Recognition of an aldehyde-activating protein by a nanobody

The nanobody covers a surface of an alphaproteobacterial aldehyde-activating protein that is assembled from short helices, neighboring strands and loops. Aromatic side chains lie there among small polar and charged ones, facing mainly the binder's CDR2 and CDR3 loops.

Target sequence: MIDAPSNTHGQCHCGAVKFEGKGPVKGVDACHCATCRHLNGGPYMGVGFHNGITLTQSDALKWYESSAWARRGFCGECGTSLFYNLKGSAFTSVSSGCLDMPRGLTLSREYFIDEKPDFYDFSGERPRLTAAEAFASFQKLDAQKDDDND

Starting nanobody: QVQLVESGGGSVQAGGSLRLSCAASGRTDRLRAMAWFRQAPGKERENVAVIFFRSGSTYYAESVKGRFTISRDNAKNTVYLQMNSLKPEDTAVYYCAAFKEPGMFGLFSKAVDYWGQGTQVTVSS

Predicted structure:
């Protein structure tokens, strides 16, 4: 019997924070920037949920306001780094290690490759963008969207 | 927590040069990038150049490539915009911007944490 697709479930290490990610999952994005490595002890490897998440258990969840536009969610009981959330949108990225993962997820993209320390590399082929390359691509998409809306 | 102060604006003839400075003060240890934006009358504010502190990499808007250079000094709390071969269309208020966390998921241009007051640049023909 084939079950209907459901949202992706996840939790922190101790189980005090539980959640569901809404919509399909496609791949894992890695960010090598200094902020992500400082907060996570290595690259941040996240799965994006453009329709957001639903918190089913959240009393231990804490938020660090990392910038004017972003916040990072973590468990106050066990310290698990859980979420990157863009304020003012539904978009939430979830640490891939916290998900009950379907088979077939791949490492799709690496950002801030020019900030990656030399002591590690990920095998395989995929786009590896410098900070400037990522910025250029997002600037172009923003300009296109503004023109379309006008 | 962070204040940005621009200087170096003014009036020049087309073909001339100006050098803008932006000094950051306060809790600057978490800044990861600084940038210049500009806004001409009746136009939206647009990015001109960015410098990323850890890698030293730079980005330039196509309209200024080859003419403008963003740089950061030894103190690492001041950035400059060297503007050469200025054209009348470069006339704008130039704003310094700073980022604690340059965006990584598609909202990069909206990730500015601090803005300066702006400095006027006028290029006459």

All structures and binding effects described here are computed, not measured in a laboratory. Residues are numbered sequentially along each chain, without an antibody numbering scheme. Every substitution is in the binder and is judged against the parent sequence, the best design up to that point.

Trial 1. Once R32L+S55N is made, the predicted interaction with the target is undermined. In CDR1, leucine cannot keep the arginine's hydrogen bond to target T35. In CDR2, N55 still bonds to target D114, but binder S57 no longer does. Either loss may contribute, and the parent sequence stays.

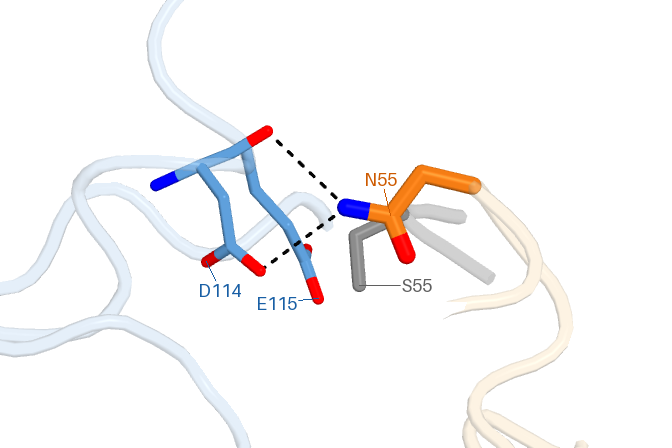
S55N near target D114 and E115, with the old side chain gray, the new one orange and target residues blue. Only one of the repeated predictions is pictured each time, with dashes for its possible hydrogen bonds; the text counts only contacts that most of the models share.

Trial 2. Variant F52L is predicted to be strongly affinity-lowering and is discarded. The CDR2 phenylalanine lies across target A131, A132 and F135. Leucine keeps F135 and reaches target F112 but leaves both alanines, suggesting that this helical face suits a broad, flat ring.

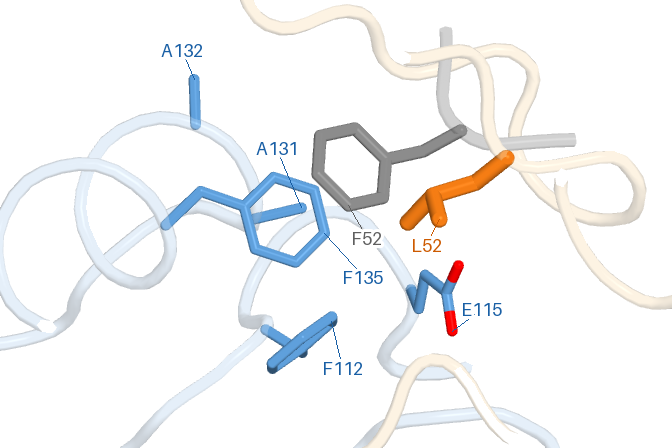
F52L with target F112, E115, A131, A132 and F135.

Trial 3. With the parent sequence as the baseline, R54E+F108G raises predicted affinity. Binder R54 sits near the like charge of target R37; glutamate forms a salt bridge there while still touching target A34 and E115. In CDR3, G108 gives up a ring contact with target F135. The charge reversal is the likelier benefit, though it is not tested alone. Both substitutions are carried forward.

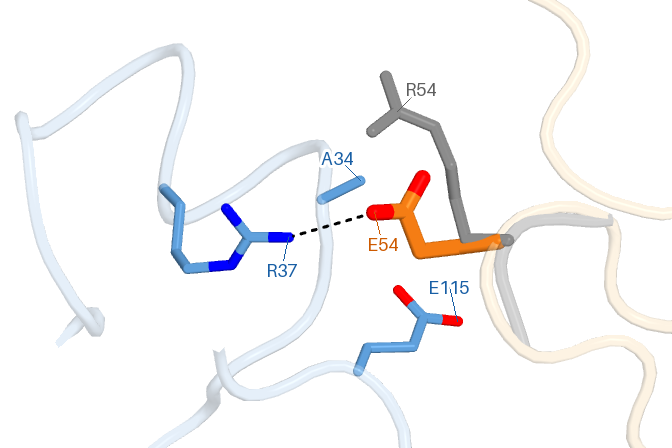
R54E with target A34, R37 and E115.

Trial 4. The takeaway for F105Y+L107G+K110R is that predicted binding improves. Binder Y105 keeps the ring's contacts with target Y84, L86 and F91, adds F138, and hydrogen-bonds to target D29. R110 forms a salt bridge with target D142 that lysine did not, while G107 surrenders leucine's contacts with target F138 and D142. The new polar pairings plausibly outweigh that loss, and all three CDR3 substitutions join the parent sequence.

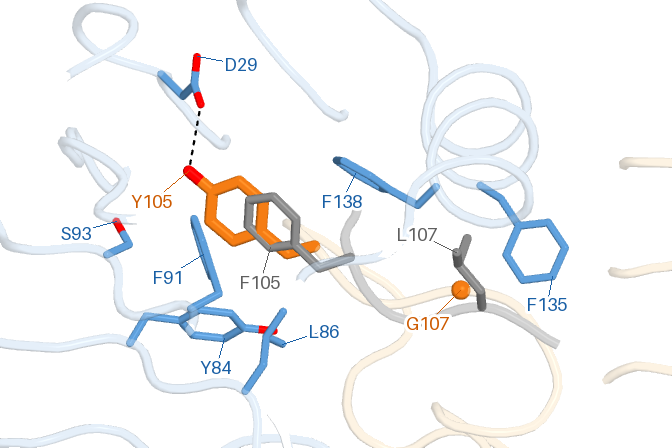
F105Y and L107G with target D29, Y84, L86, F91, F135 and F138.

Trial 5. Once Y59F+E101Y+R110L is made, the modelled interaction is severely undermined. Binder F59 lacks the hydroxyl that bonded to target Q139. Y101 finds a hydrogen bond to target Y64 but loses glutamate's bonds to target S66 and S67 and its salt bridge with R72. L110 cannot pair with target D142. The combined polar losses probably explain the drop, and none of these changes is kept.

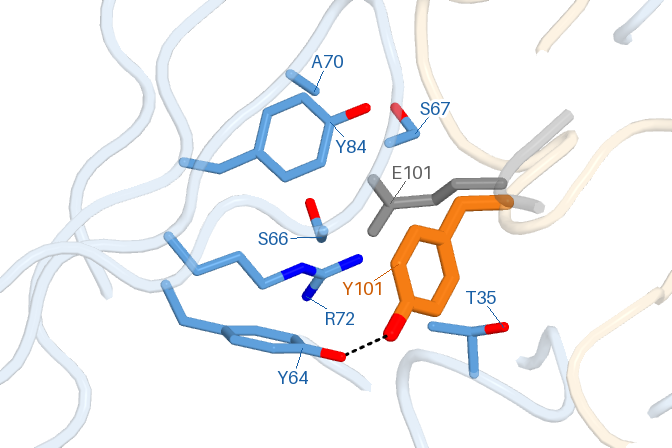
E101Y with target T35, Y64, S66, S67 and R72.

Trial 6. Variant G106F is predicted to be roughly affinity-preserving. Where the CDR3 glycine only grazed target W69, phenylalanine rests against it, but binder R110 loses its own contact with that tryptophan. The exchange may be about even, and glycine stays.

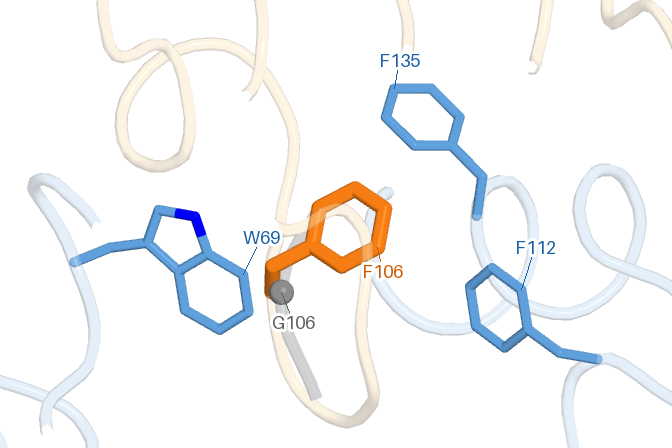
G106F with target W69, F112 and F135.

Trial 7. Relative to the parent sequence, K100R keeps predicted affinity near baseline. The CDR3 lysine leans on target S67, whereas R100 hydrogen-bonds to target T35, Y64 and the S66 backbone. These bonds bring no clear gain, perhaps because they replace bonds to water. Lysine is retained.

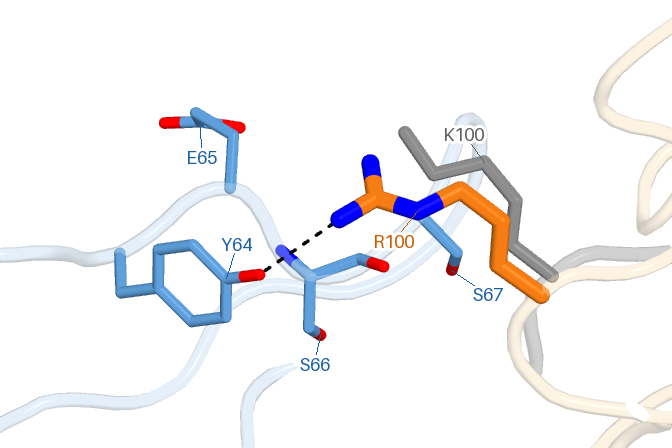
K100R with target Y64, E65, S66 and S67.

Trial 8. For V50T+G106N+D113N, predicted binding deteriorates sharply. Binder T50 touches target F135 as valine did, and N106 gains a hydrogen bond to target Y84. N113, however, loses aspartate's bond to the target A68 backbone, and binder K100 and E101 loosen their hold on target S67. Disruption along this edge may be responsible. The set is dropped.

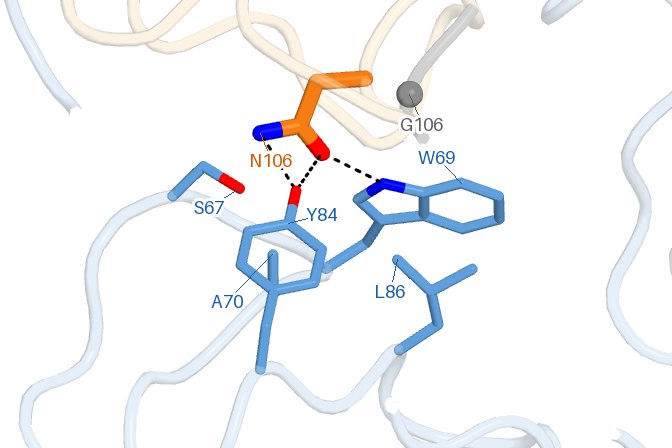
G106N with target S67, W69, A70, Y84 and L86.

Trial 9. Once E101R+A111I is made, the predicted interaction is greatly weakened, and the variant is set aside. The complex cannot be modelled reliably, so its contacts are unknown. In the parent sequence, binder E101 pairs with target R72 and A111 lies against target W69. Charge repulsion at the first site and crowding at the second are both possible.

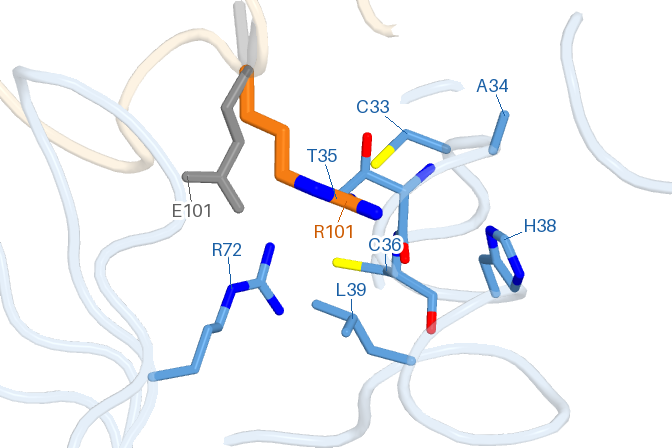
E101R, laid onto the parent's pose, with target C33, T35, H38 and R72.

Trial 10. Variant M104P is predicted to be affinity-enhancing and becomes the parent sequence. Methionine touches target C31; proline keeps that contact and adds target Y84. Nearby, binder P102 gains target F112, and Y105 trades target L86 for Y111. Proline restricts the backbone and may hold CDR3 in a shape that fits this aromatic patch.

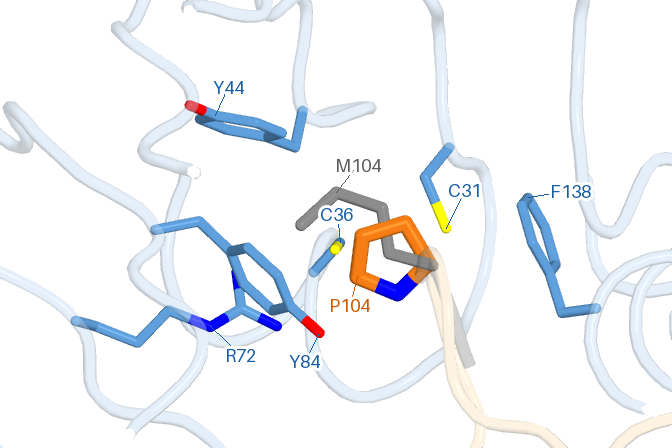
M104P with target C31, C36, Y44, R72, Y84 and F138.

Trial 11. Against the parent sequence, R32F+S55K+G106D lowers predicted affinity substantially. Binder F32 gains contacts with target C33, F112 and E115, where arginine had little. K55 loses serine's hydrogen bond to target D114 without forming a salt bridge, and D106 brings an unpaired charge near target F135 and F138. Either could outweigh the added packing, and the variant is discarded.

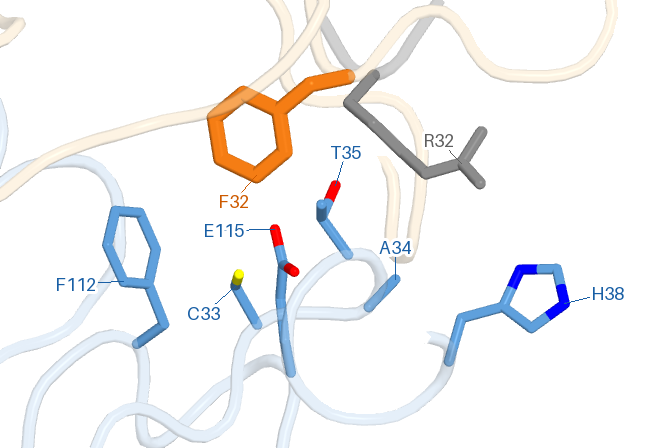
R32F with target C33, A34, T35, H38, F112 and E115.

Trial 12. The takeaway for G103M+Y105I+G108R is that predicted binding deteriorates greatly. Binder M103 reaches target F135 and F138, but I105 retains only F138, losing tyrosine's other aromatic neighbors and its bond to target D29. R108, like the glycine before it, finds no firm partner. The missing ring is a plausible cause, though added bulk may also distort CDR3. Nothing is carried forward.

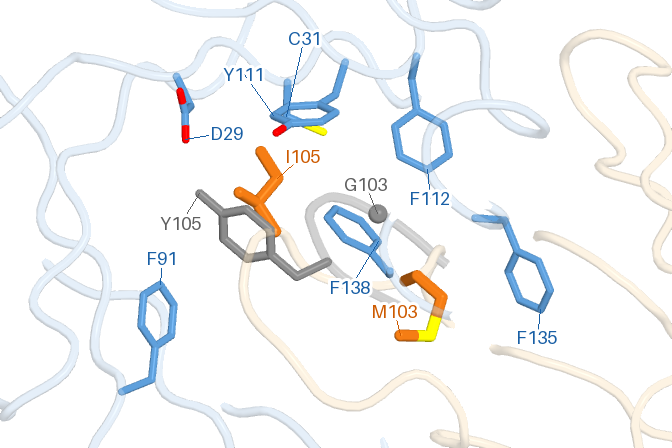
Y105I and G103M with target D29, C31, F91, Y111, F135 and F138.

Trial 13. Once G107S+R110L is made, the computed interaction is undermined. Binder S107 stays at the fringe of the interface, as glycine did, while L110 abandons the salt bridge with target D142. The lost charge pair is the simplest explanation, and the parent sequence stands.

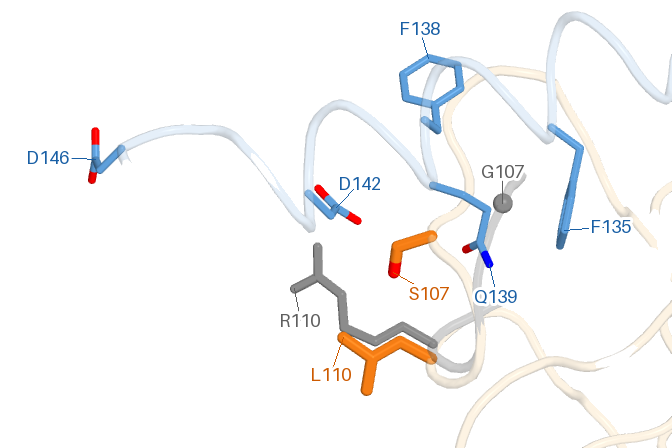
R110L and G107S with target F135, F138, Q139, D142 and D146.

Trial 14. Variant R30H+P102W+Y105V is predicted to be affinity-lowering and is not kept. Binder position 30 in CDR1 has no lasting target contact with either residue. W102 adds target F135 to proline's contact with F112. V105 stays near target Y84 and F91, bonding to Y84 through the backbone, but loses D29, Y111 and F138. Those gains apparently fail to replace the tyrosine.

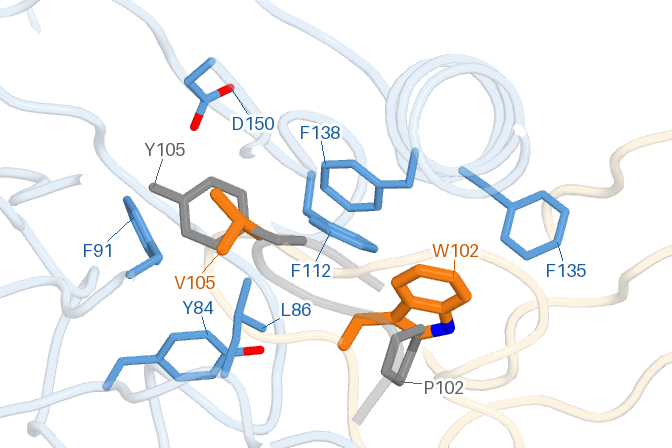
Y105V and P102W with target Y84, L86, F91, F112 and F135.

Trial 15. With the parent sequence as the baseline, F52L+Y105F+G106S lowers predicted affinity markedly. Binder L52 leaves target A131, A132 and F135, and S55 shifts from target D114 to E115. F105 loses the bond to target D29 and most of its aromatic neighbors, while S106 gains target F135. F52L, already costly alone, could account for much of the decline. The set is dropped.

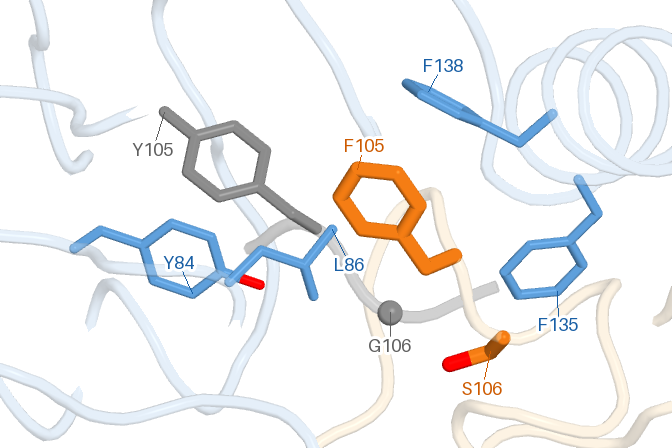
Y105F and G106S, with the old binder laid onto the new pose, beside target Y84, L86, F135 and F138.

Trial 16. For R110G, predicted binding deteriorates. Glycine has no side chain to lie against target D142 or pair with its charge. This isolated substitution supports a real role for the arginine, which is retained, although glycine's flexibility may add to the cost.

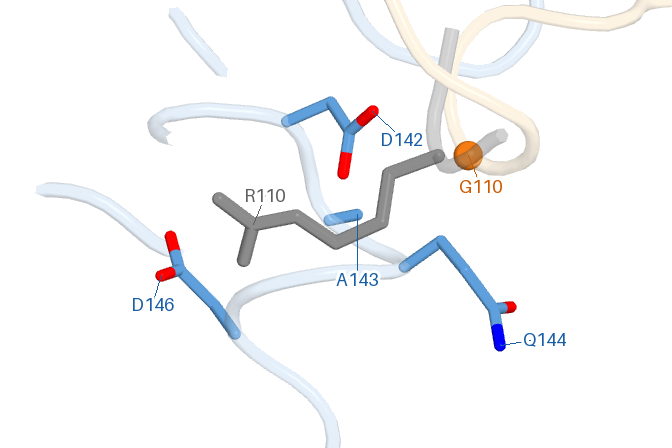
R110G with target D142, A143, Q144 and D146.

Trial 17. Once E101M+G108T+R110H is made, the predicted interaction is heavily undermined. Binder M101 forfeits the bonds to target S66, S67 and R72, and the shorter, mostly neutral H110 loses the salt bridge with target D142. T108 gains contact with D142, which seems poor compensation. The parent sequence is unchanged.

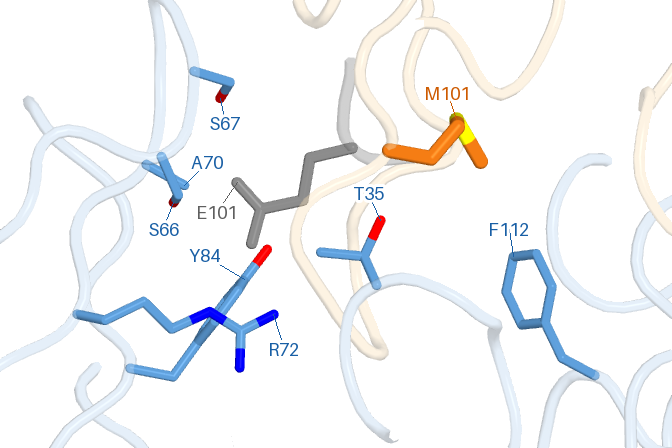
E101M with target T35, S66, S67, R72, Y84 and F112.

Trial 18. Variant V112M is predicted to be roughly affinity-preserving. The CDR3 valine merely brushes target A68, whereas methionine reaches target F135. That ring already has several binder partners, so another may add little. Valine stays.

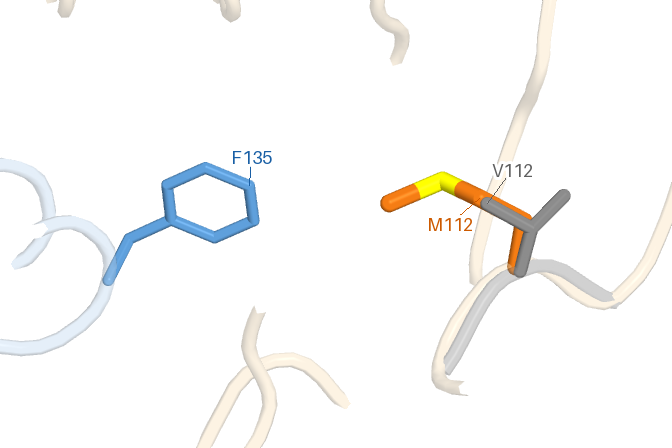
V112M with target F135.

The best design overall is that of trial 10, carrying R54E+M104P+F105Y+L107G+F108G+K110R. It is predicted to bind far better than the starting nanobody, with a confidently modelled interface.

Final nanobody: QVQLVESGGGSVQAGGSLRLSCAASGRTDRLRAMAWFRQAPGKERENVAVIFFESGSTYYAESVKGRFTISRDNAKNTVYLQMNSLKPEDTAVYYCAAFKEPGPYGGGSRAVDYWGQGTQVTVSS

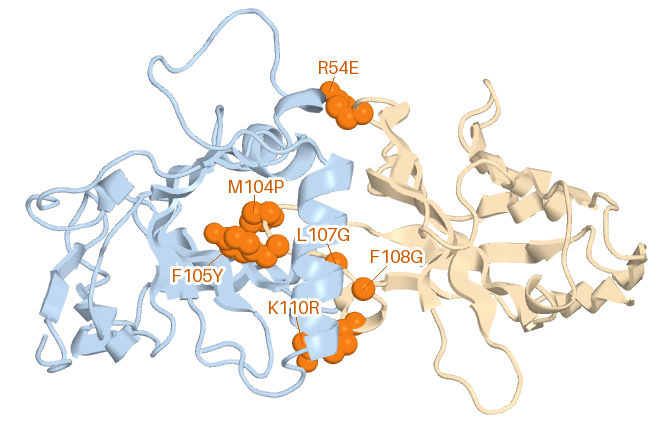
The final complex, with the target pale blue, the binder pale orange and side chains that differ from the start as orange spheres.

The predictions favor a binder that covers the target's aromatic patches and matches the charges around them. Binder F52 provides a flat ring against the helix bearing target F135, supported by V50 and Y59. In CDR3, compact P104 fits against target C31 and Y84, while Y105 offers both a ring for the aromatic cluster and a hydroxyl for target D29. Acidic side chains are favored at binder 54 and 101, opposite target R37 and R72, and arginine at 110, opposite target D142. Binder S55 and S57 supply small hydrogen-bonding groups for target D114, and D113 bonds to the target A68 backbone.

The evidence is most direct at binder 52, 104 and 110, each substituted alone; the other preferences are inferred from combined changes and contacts. The predictions argue against replacing the rings at 52 and 105 with aliphatic side chains, breaking the salt bridges, or placing like charges face to face. Extra contacts from larger side chains at binder 100, 106 or 112 bring no clear predicted gain.